The target was cytoplasmic dynein light chain 1 from Neoptera, a small protein that binds its partners by adding their strands to its own β-sheet. The site comprised the edge of that sheet, the adjoining groove and part of a helix.

Target sequence: MSDRKAVIKNADMSEEMQQDAVDCATQALEKYNIEKDIAAYIKKEFDKKYNPTWHCIVGRNFGSYVTHETRHFIYFYLGQVAILLFKSG

Starting minibinder, 93 residues: PPPAFPSEKLDRFVELFTDFMEAAEESDGTRATFRRLALRFVADVRAVFPDYDVRYRIEKKGKKFVFSLRIEAPSGAQIIISPSVEAAPGENQ

Modelled complex:
């Protein structure tokens, strides 16, 4: 069902990449129930498409901010799930 | 130059943070338990990032306990993350 509303809270990446993050997270939530597995799926897909190394945190209630070292960062909600996805070395 | 947040340390941080969130969500929602879990997590983070400035705050905002963590690398690069959980009904006034 379409019980998952995407709300982008903060982003430092192209709009195409932002949409890919939302789509990827949607697919992950359809496949997995455990937040750790959802995060691993998103990280793996982004490592493949946009090169390593991505880091992903999935949880229900957290705020986040990552400073200037990463130029590829998104923090968003999909339904009641918060997702932080960023590229850092 | 080497990255301010090396990927292997970030992998460990992500694991620790995810474990903290799971434990906090599954907890009894009391102030004492949330504080205990948060302080253990801070200790673990400081072990991953021994030369970084790691600061934290634990507070109650409305019906939620909020744990705020800031990890600052020597370069000045930062990760700030603020997980929260619902407080048990007996904690709300």

Initially, the binder's third strand paired with the target between N61 and T67, while its first helix lay across target H55, I57, F62 and K36. All structures were computed, and each change in binding reflects a prediction model's rating of the interface rather than a measurement. Residues below belong to the binder unless assigned to the target, and the baseline is the best design so far.

Trial 1 made the replacements I80F and I81V in the third strand, where I80 rested against target Y65 and I81 against target F62 and S64. With these made, predicted affinity climbed, and the variant became the baseline. F80 kept the same contacts, V81 only grazed the target, and S82 gained a hydrogen bond to the backbone of target G63. Better strand pairing may have helped, though neither replacement was tested alone.

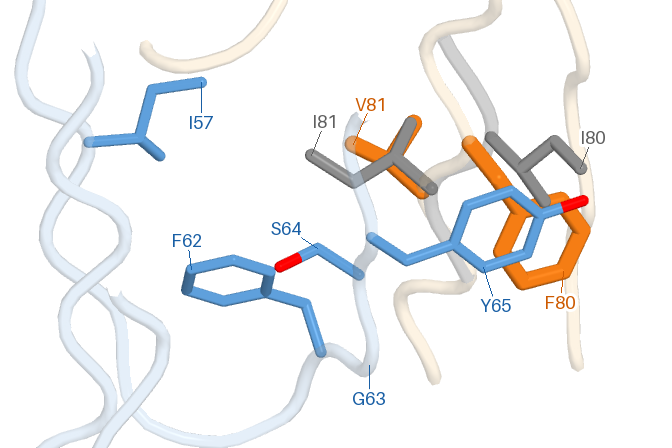
I80F and I81V, with old side chains gray, new ones orange, and target I57 and F62 to Y65 blue. In every panel, a dashed line is a polar contact in that particular model; some don't hold up in repeat predictions, and the text doesn't count them.

Trial 2 combined M21D, F80L and S82L. Helical M21 touched target F62, while F80 and S82 paired with target Y65 and G63. The computed change in binding was a large decrease, so the baseline stood. Both leucines preserved the backbone pairing, but D21 lost the aromatic contact and approached target E35. Exchanging hydrophobic packing for charge repulsion was a plausible cause.

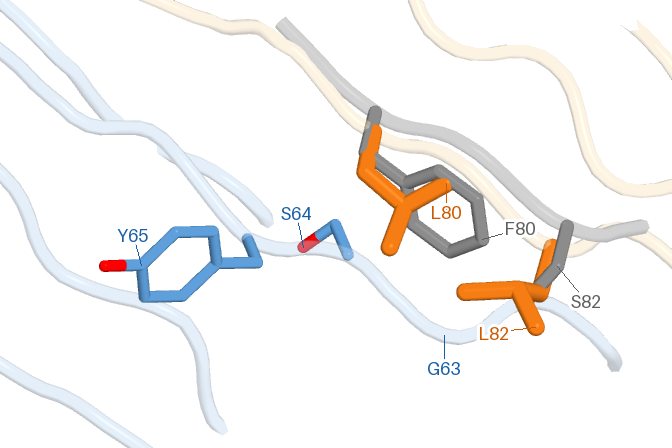
S82L and F80L beside target G63, S64 and Y65.

Trial 3 introduced F5M, Y52A and F67L. Loop residue F5 brushed target S88, while Y52 in another loop and F67 in the second strand had no lasting target contact. For binding, the set was predicted to be strongly beneficial, and it was carried forward. The new side chains added no contacts, but A4 and S7 engaged target S88 and K64 hydrogen-bonded to target N61, although F80 stopped packing against target Y65. The benefit was probably indirect, arising from how the binder settled on the site.

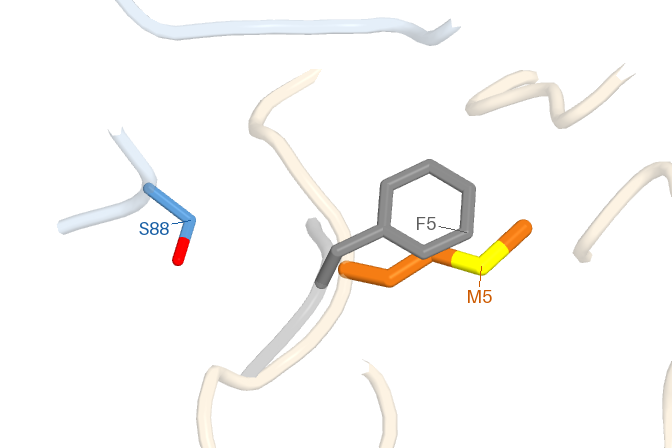
F5M near target S88.

Trial 4 tested I79V and S82T in the third strand. I79 lightly touched target Y65 and V66, and S82 hydrogen-bonded to target G63. With these replacements, modelled affinity fell sharply, and neither was kept. V79 lay against target V66 and T82 retained the serine's bonds, so the contacts did not explain the loss.

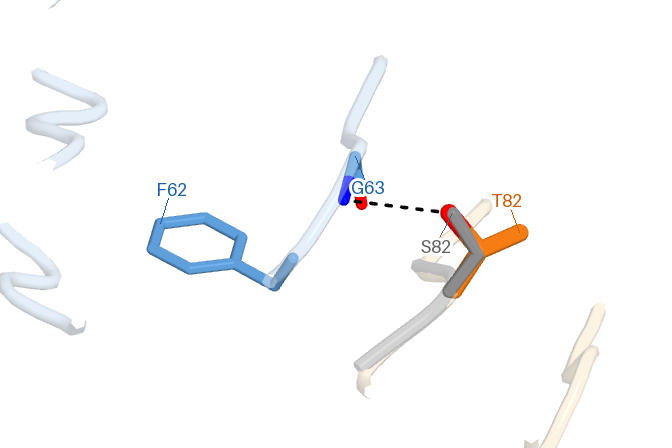
S82T with target F62 and G63.

Trial 5 paired the reversion V81I with P83F. V81 had skimmed target G63 and S64, and P83 target N61 and F62. The predicted change in binding was an increase, giving a new baseline. I81 still made little contact, but F83 packed against target F62 and F80 gained a backbone hydrogen bond to target S64. An aromatic ring replacing a proline, which suits strands poorly, may have outweighed the loss of contacts with target G59 and N61 and the approach of E25 to the like-charged target E35.

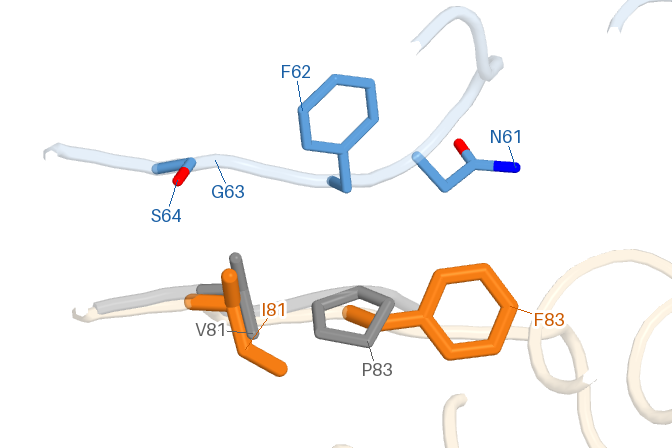
P83F and V81I along target N61 to S64.

Trial 6 made M21Q, S82P and F83Y. M21 and F83 both leaned on target F62, and S82 paired with target G63. For binding, these were predicted to be highly detrimental and were discarded. Q21 made only glancing contacts, Y83 moved to target N61, and F80 lost its bond to target S64, although P82 stayed paired. Weaker packing around target F62 and a proline within the strand could both have contributed.

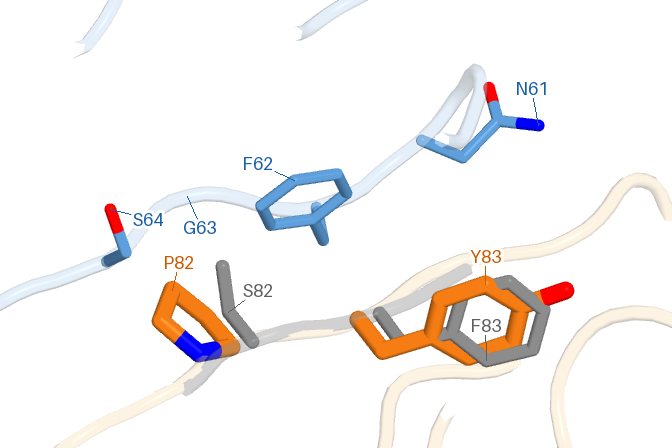
S82P and F83Y along target N61 to S64.

Trial 7 introduced E25Y and I81Y. Helical E25 lay near target E35, and I81 grazed target G63 and S64. With both tyrosines present, predicted affinity dropped steeply, leaving the baseline unchanged. Y25 bonded to the backbone of target R60, and Y81 reached target I57, F62, S64 and L84. These added contacts did not account for the drop, though the larger ring may have crowded the groove.

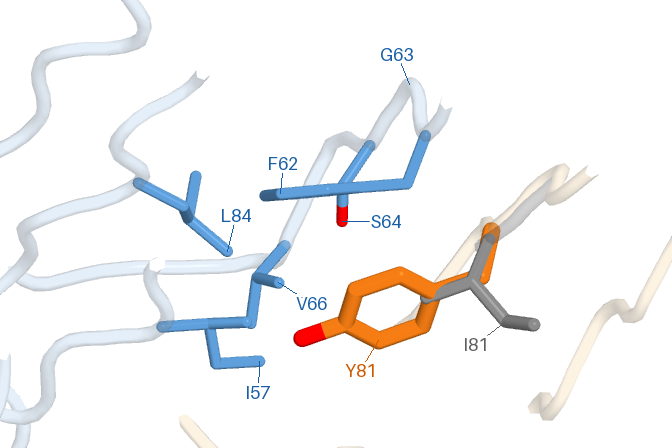
I81Y among target I57, F62, S64, V66 and L84.

Trial 8 combined L10S, D11S and F80W. In the helix, L10 touched target H55 and F86 and D11 bonded to target H55, while F80 bonded to target S64 and Y65. The computed change in binding was negligible, and the baseline was retained. Both serines kept those partners, S10 added a hydrogen bond to target S88, and W80 covered target G63 and S64. New contacts may have offset the smaller helical side chains.

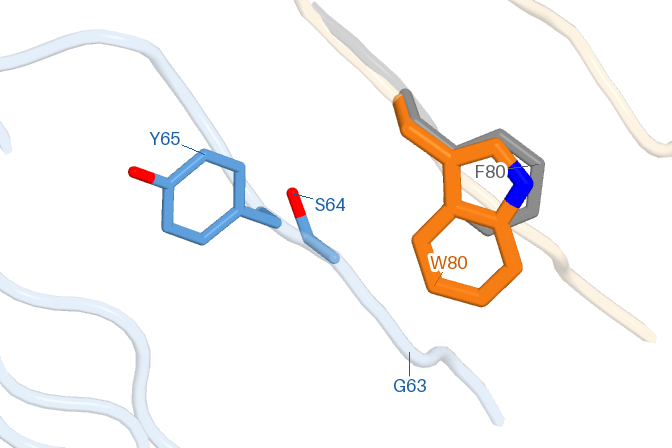
F80W beside target G63, S64 and Y65.

Trial 9 tested M5F, Q78E and F80E. M5 brushed target S88, while the backbones of Q78 and F80 paired with target T67 and Y65. For binding, the combination was predicted to be detrimental and was dropped. The backbone bonds survived, F5 remained marginal, and E78 touched target Y65. Two neighboring acids on one strand face, or the return of phenylalanine at position 5, might have been responsible.

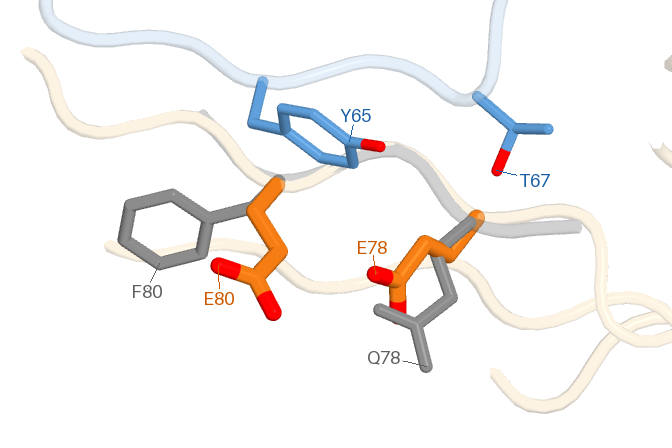
Q78E and F80E with target Y65 and T67.

Trial 10 made S7H, F17L and Q78W. S7 touched target T53 and bonded to target S88, F17 spanned target I57 and F62, and Q78 paired with target T67. With these made, expected affinity fell far below the baseline. H7 and W78 gained contacts, but L17 no longer reached target F62 and A4 lost its packing against target S88. Those losses probably mattered more than the additions.

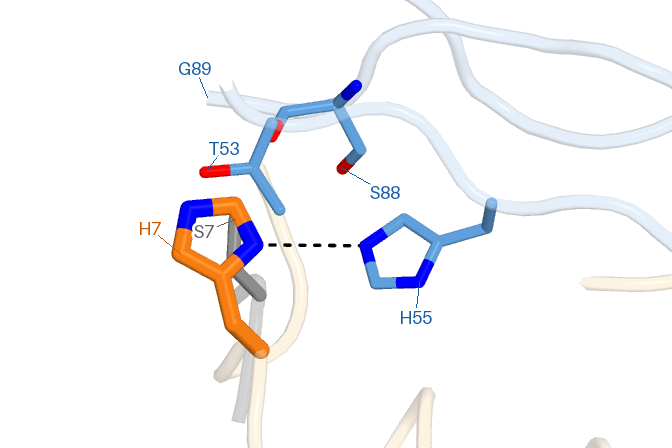
S7H among target T53, H55, S88 and G89.

Trial 11 introduced L10R and Q78V, where L10 lay against target H55 and F86 and Q78 paired with target T67. The modelled change in binding was a large decrease, and the baseline held. V78 kept the backbone bonds, while R10 retained the leucine's partners and also reached target T67 and S88. Confining a long, charged side chain there may have been costly.

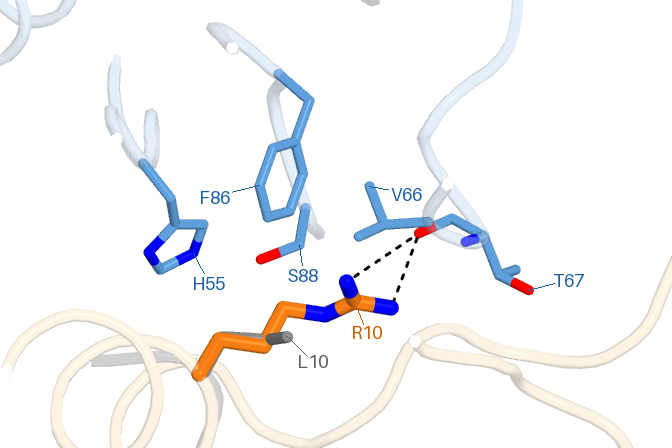
L10R among target H55, V66, T67, F86 and S88.

Trial 12 paired P1H with I79S. The terminal P1 had no stable partner, whereas I79 rested on target V66. For binding, the pair was predicted to be severely detrimental and was set aside. H1 remained free, and S79 still touched target V66. Serine offers a valine little nonpolar surface, which made I79S the likelier cause.

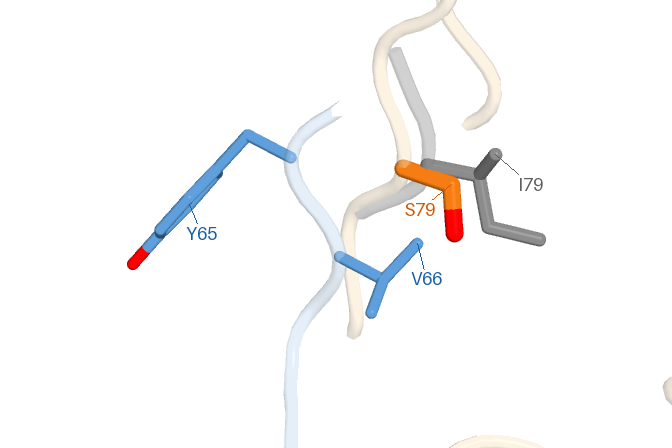
I79S beside target Y65 and V66.

Trial 13 tested S7Q and A77S. S7 contacted target T53 and S88, and A77 in the third strand touched target T67. With both replaced, predicted affinity declined sharply, and the baseline stayed. Q7 hydrogen-bonded to target T53 instead of target S88, while S77 kept its contact. Like the histidine tried earlier, glutamine may have been too large for position 7.

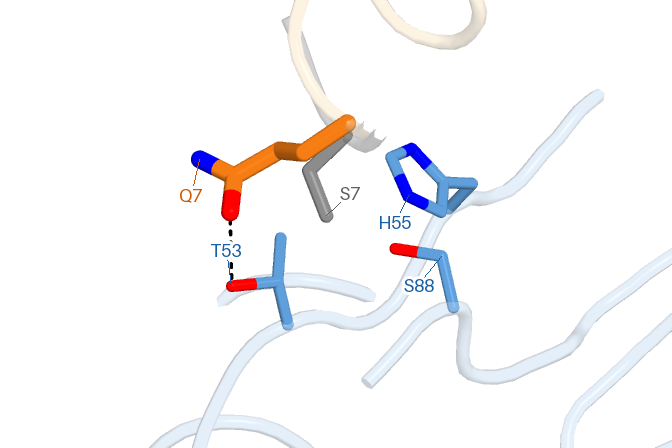
S7Q with target T53, H55 and S88.

Trial 14 combined P2Q, F17L and S84N. P2 skimmed target T67, F17 covered target I57 and F62, and S84 paired with target N61. The computed change in binding was a large decrease, so none was adopted. Q2 and N84 added hydrogen bonds to target T70 and N61, respectively, but L17 again missed target F62. The recurrence suggested that position 17 needed the ring's reach, although F17L was never isolated.

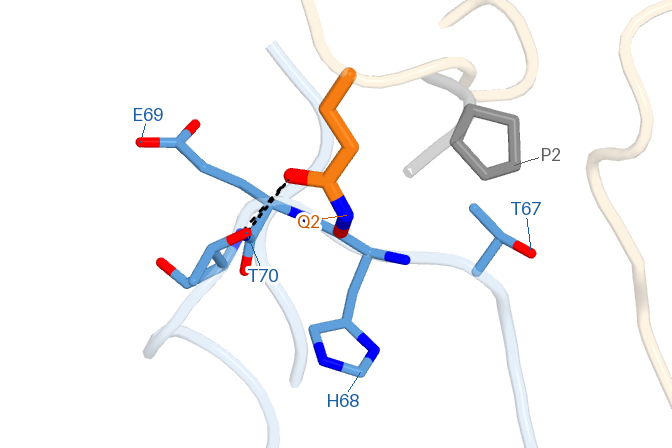
P2Q near target T67 to T70, with the old binder overlaid on the new pose.

Trial 15 made D19V, I79K and S84L. Helical D19 formed a salt bridge with target K36, I79 touched target V66, and S84 paired with target N61. For binding, the set was predicted to be strongly detrimental and was rejected. The binder shifted: K79 only grazed target E69, L84 paired with target G63, and contacts with target K36 and S88 were lost. A charge at the hydrophobic position 79 may have displaced the strand.

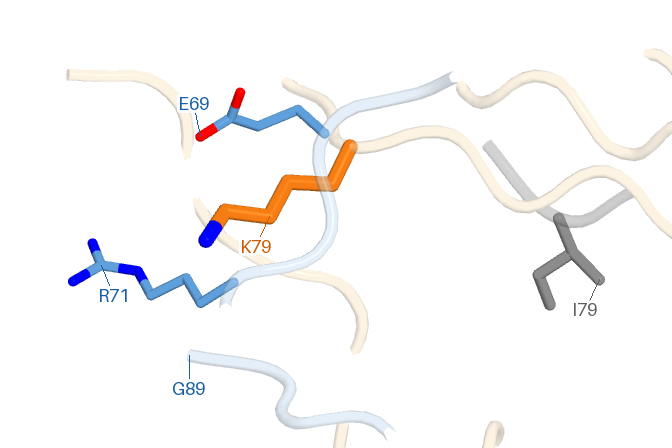
I79K with target E69, R71 and G89, the old binder overlaid on the new pose.

Trial 16 introduced F80T, S82Y and F83Y. F80 and S82 made backbone bonds along target G63 to Y65, and F83 touched target F62. With these made, predicted affinity was essentially preserved, and the baseline remained. The pairing persisted, T80 added a hydrogen bond to target Y65, and Y83 contacted both target N61 and F62. Positions 80 and 82 apparently worked largely through their backbones.

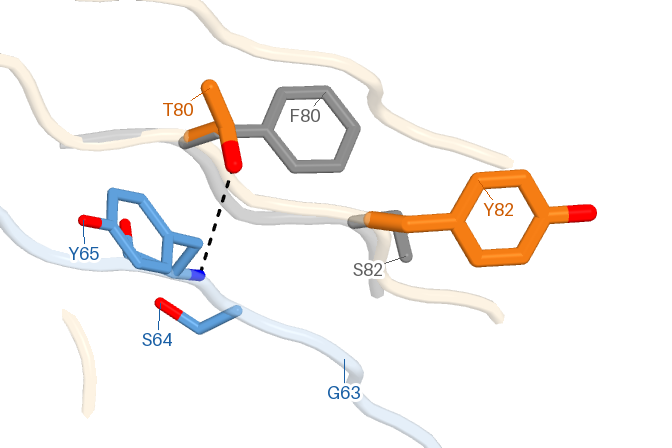
F80T and S82Y beside target G63, S64 and Y65.

Trial 17 tested A4S, D19W and E25Q. Loop residue A4 nestled against target H68 and S88, D19 bridged to target K36, and E25 lay near target E35. The modelled change in binding was a large decrease, and the variant was discarded. Q25 removed the repulsion, but S4 scarcely met target S88, S7 lost its bond there, and neither T18 nor W19 held target K36. Loosening around target S88 was one possible cause.

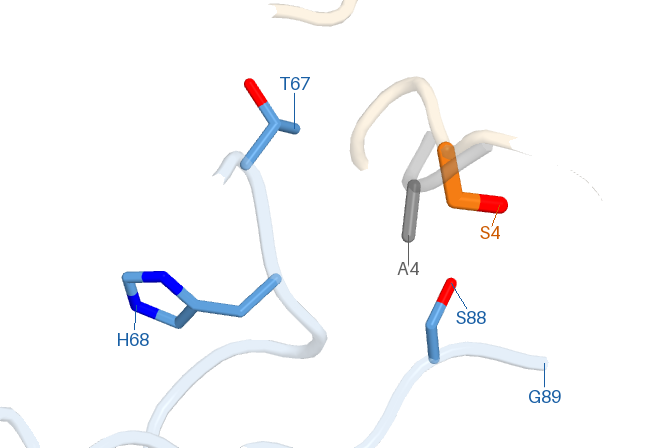
A4S among target T67, H68, S88 and G89.

Trial 18 paired I79L with S84T, at positions touching target V66 and N61, respectively. For binding, the pair was predicted to be detrimental and was not kept. Both contacts survived, but F83 lost its packing against target F62. Small differences in side-chain shape may have altered how the strand sat.

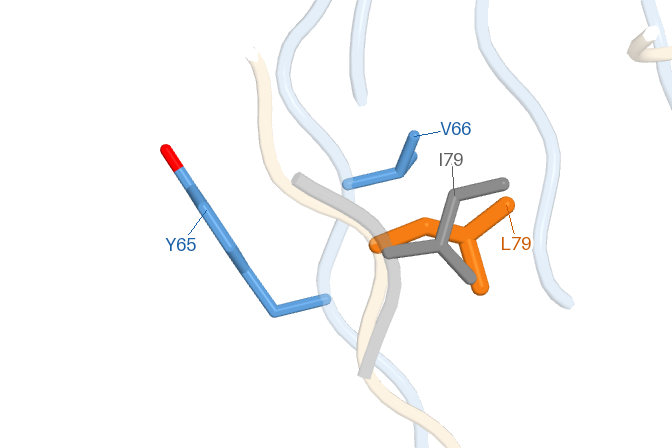
I79L beside target Y65 and V66.

Trial 19 made D11T and D19E, where D11 hydrogen-bonded to target H55 and D19 bridged to target K36. With these made, computed affinity held about level, and the baseline stood. T11 only brushed target H55, and both T18 and E19 lost hold of target K36. These contacts therefore seemed dispensable, and the broken salt bridge was unlikely to explain trials 15 and 17 by itself.

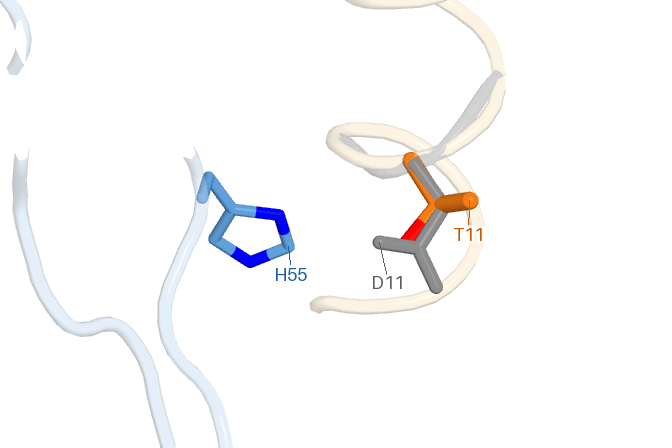
D11T beside target H55.

The best design was the baseline established in trial 5. It carried F5M, Y52A, F67L, I80F and P83F, had a confidently modelled interface, and was predicted to bind far better than the start.

Final sequence: PPPAMPSEKLDRFVELFTDFMEAAEESDGTRATFRRLALRFVADVRAVFPDADVRYRIEKKGKKFVLSLRIEAPSGAQIFISFSVEAAPGENQ

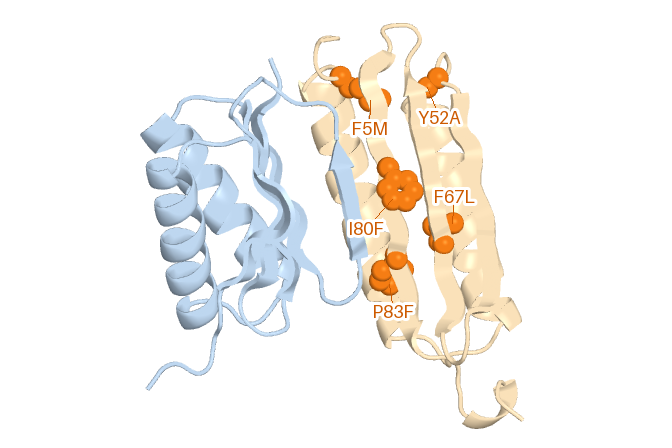
The final complex, with the target pale blue, the binder pale orange and side chains differing from the start as orange spheres.

Because every trial combined replacements, the preferences of single positions remained inferences. The predictions favored a strand paired with target N61 to T67 through the backbones of positions 78, 80, 82 and 84. Positions 80 and 82 accepted several side chains, whereas every variant lacking isoleucine at 79, opposite target V66, fared worse. They also favored hydrophobic cover for target I57 and F62, supplied by V14, F17, M21 and an aromatic residue at 83, with valine or isoleucine at 81. Small residues, A4 and S7, suited the region around target S88, and M5, A52 and L67 helped as a group despite making little contact.

The predictions argued against charges at 10, 21 and 79, paired acids at 78 and 80, proline at 82, and bulky residues at 7 and 81. Overall, they favored preserving strand register and hydrophobic fit over adding hydrogen bonds or keeping the salt bridge to target K36.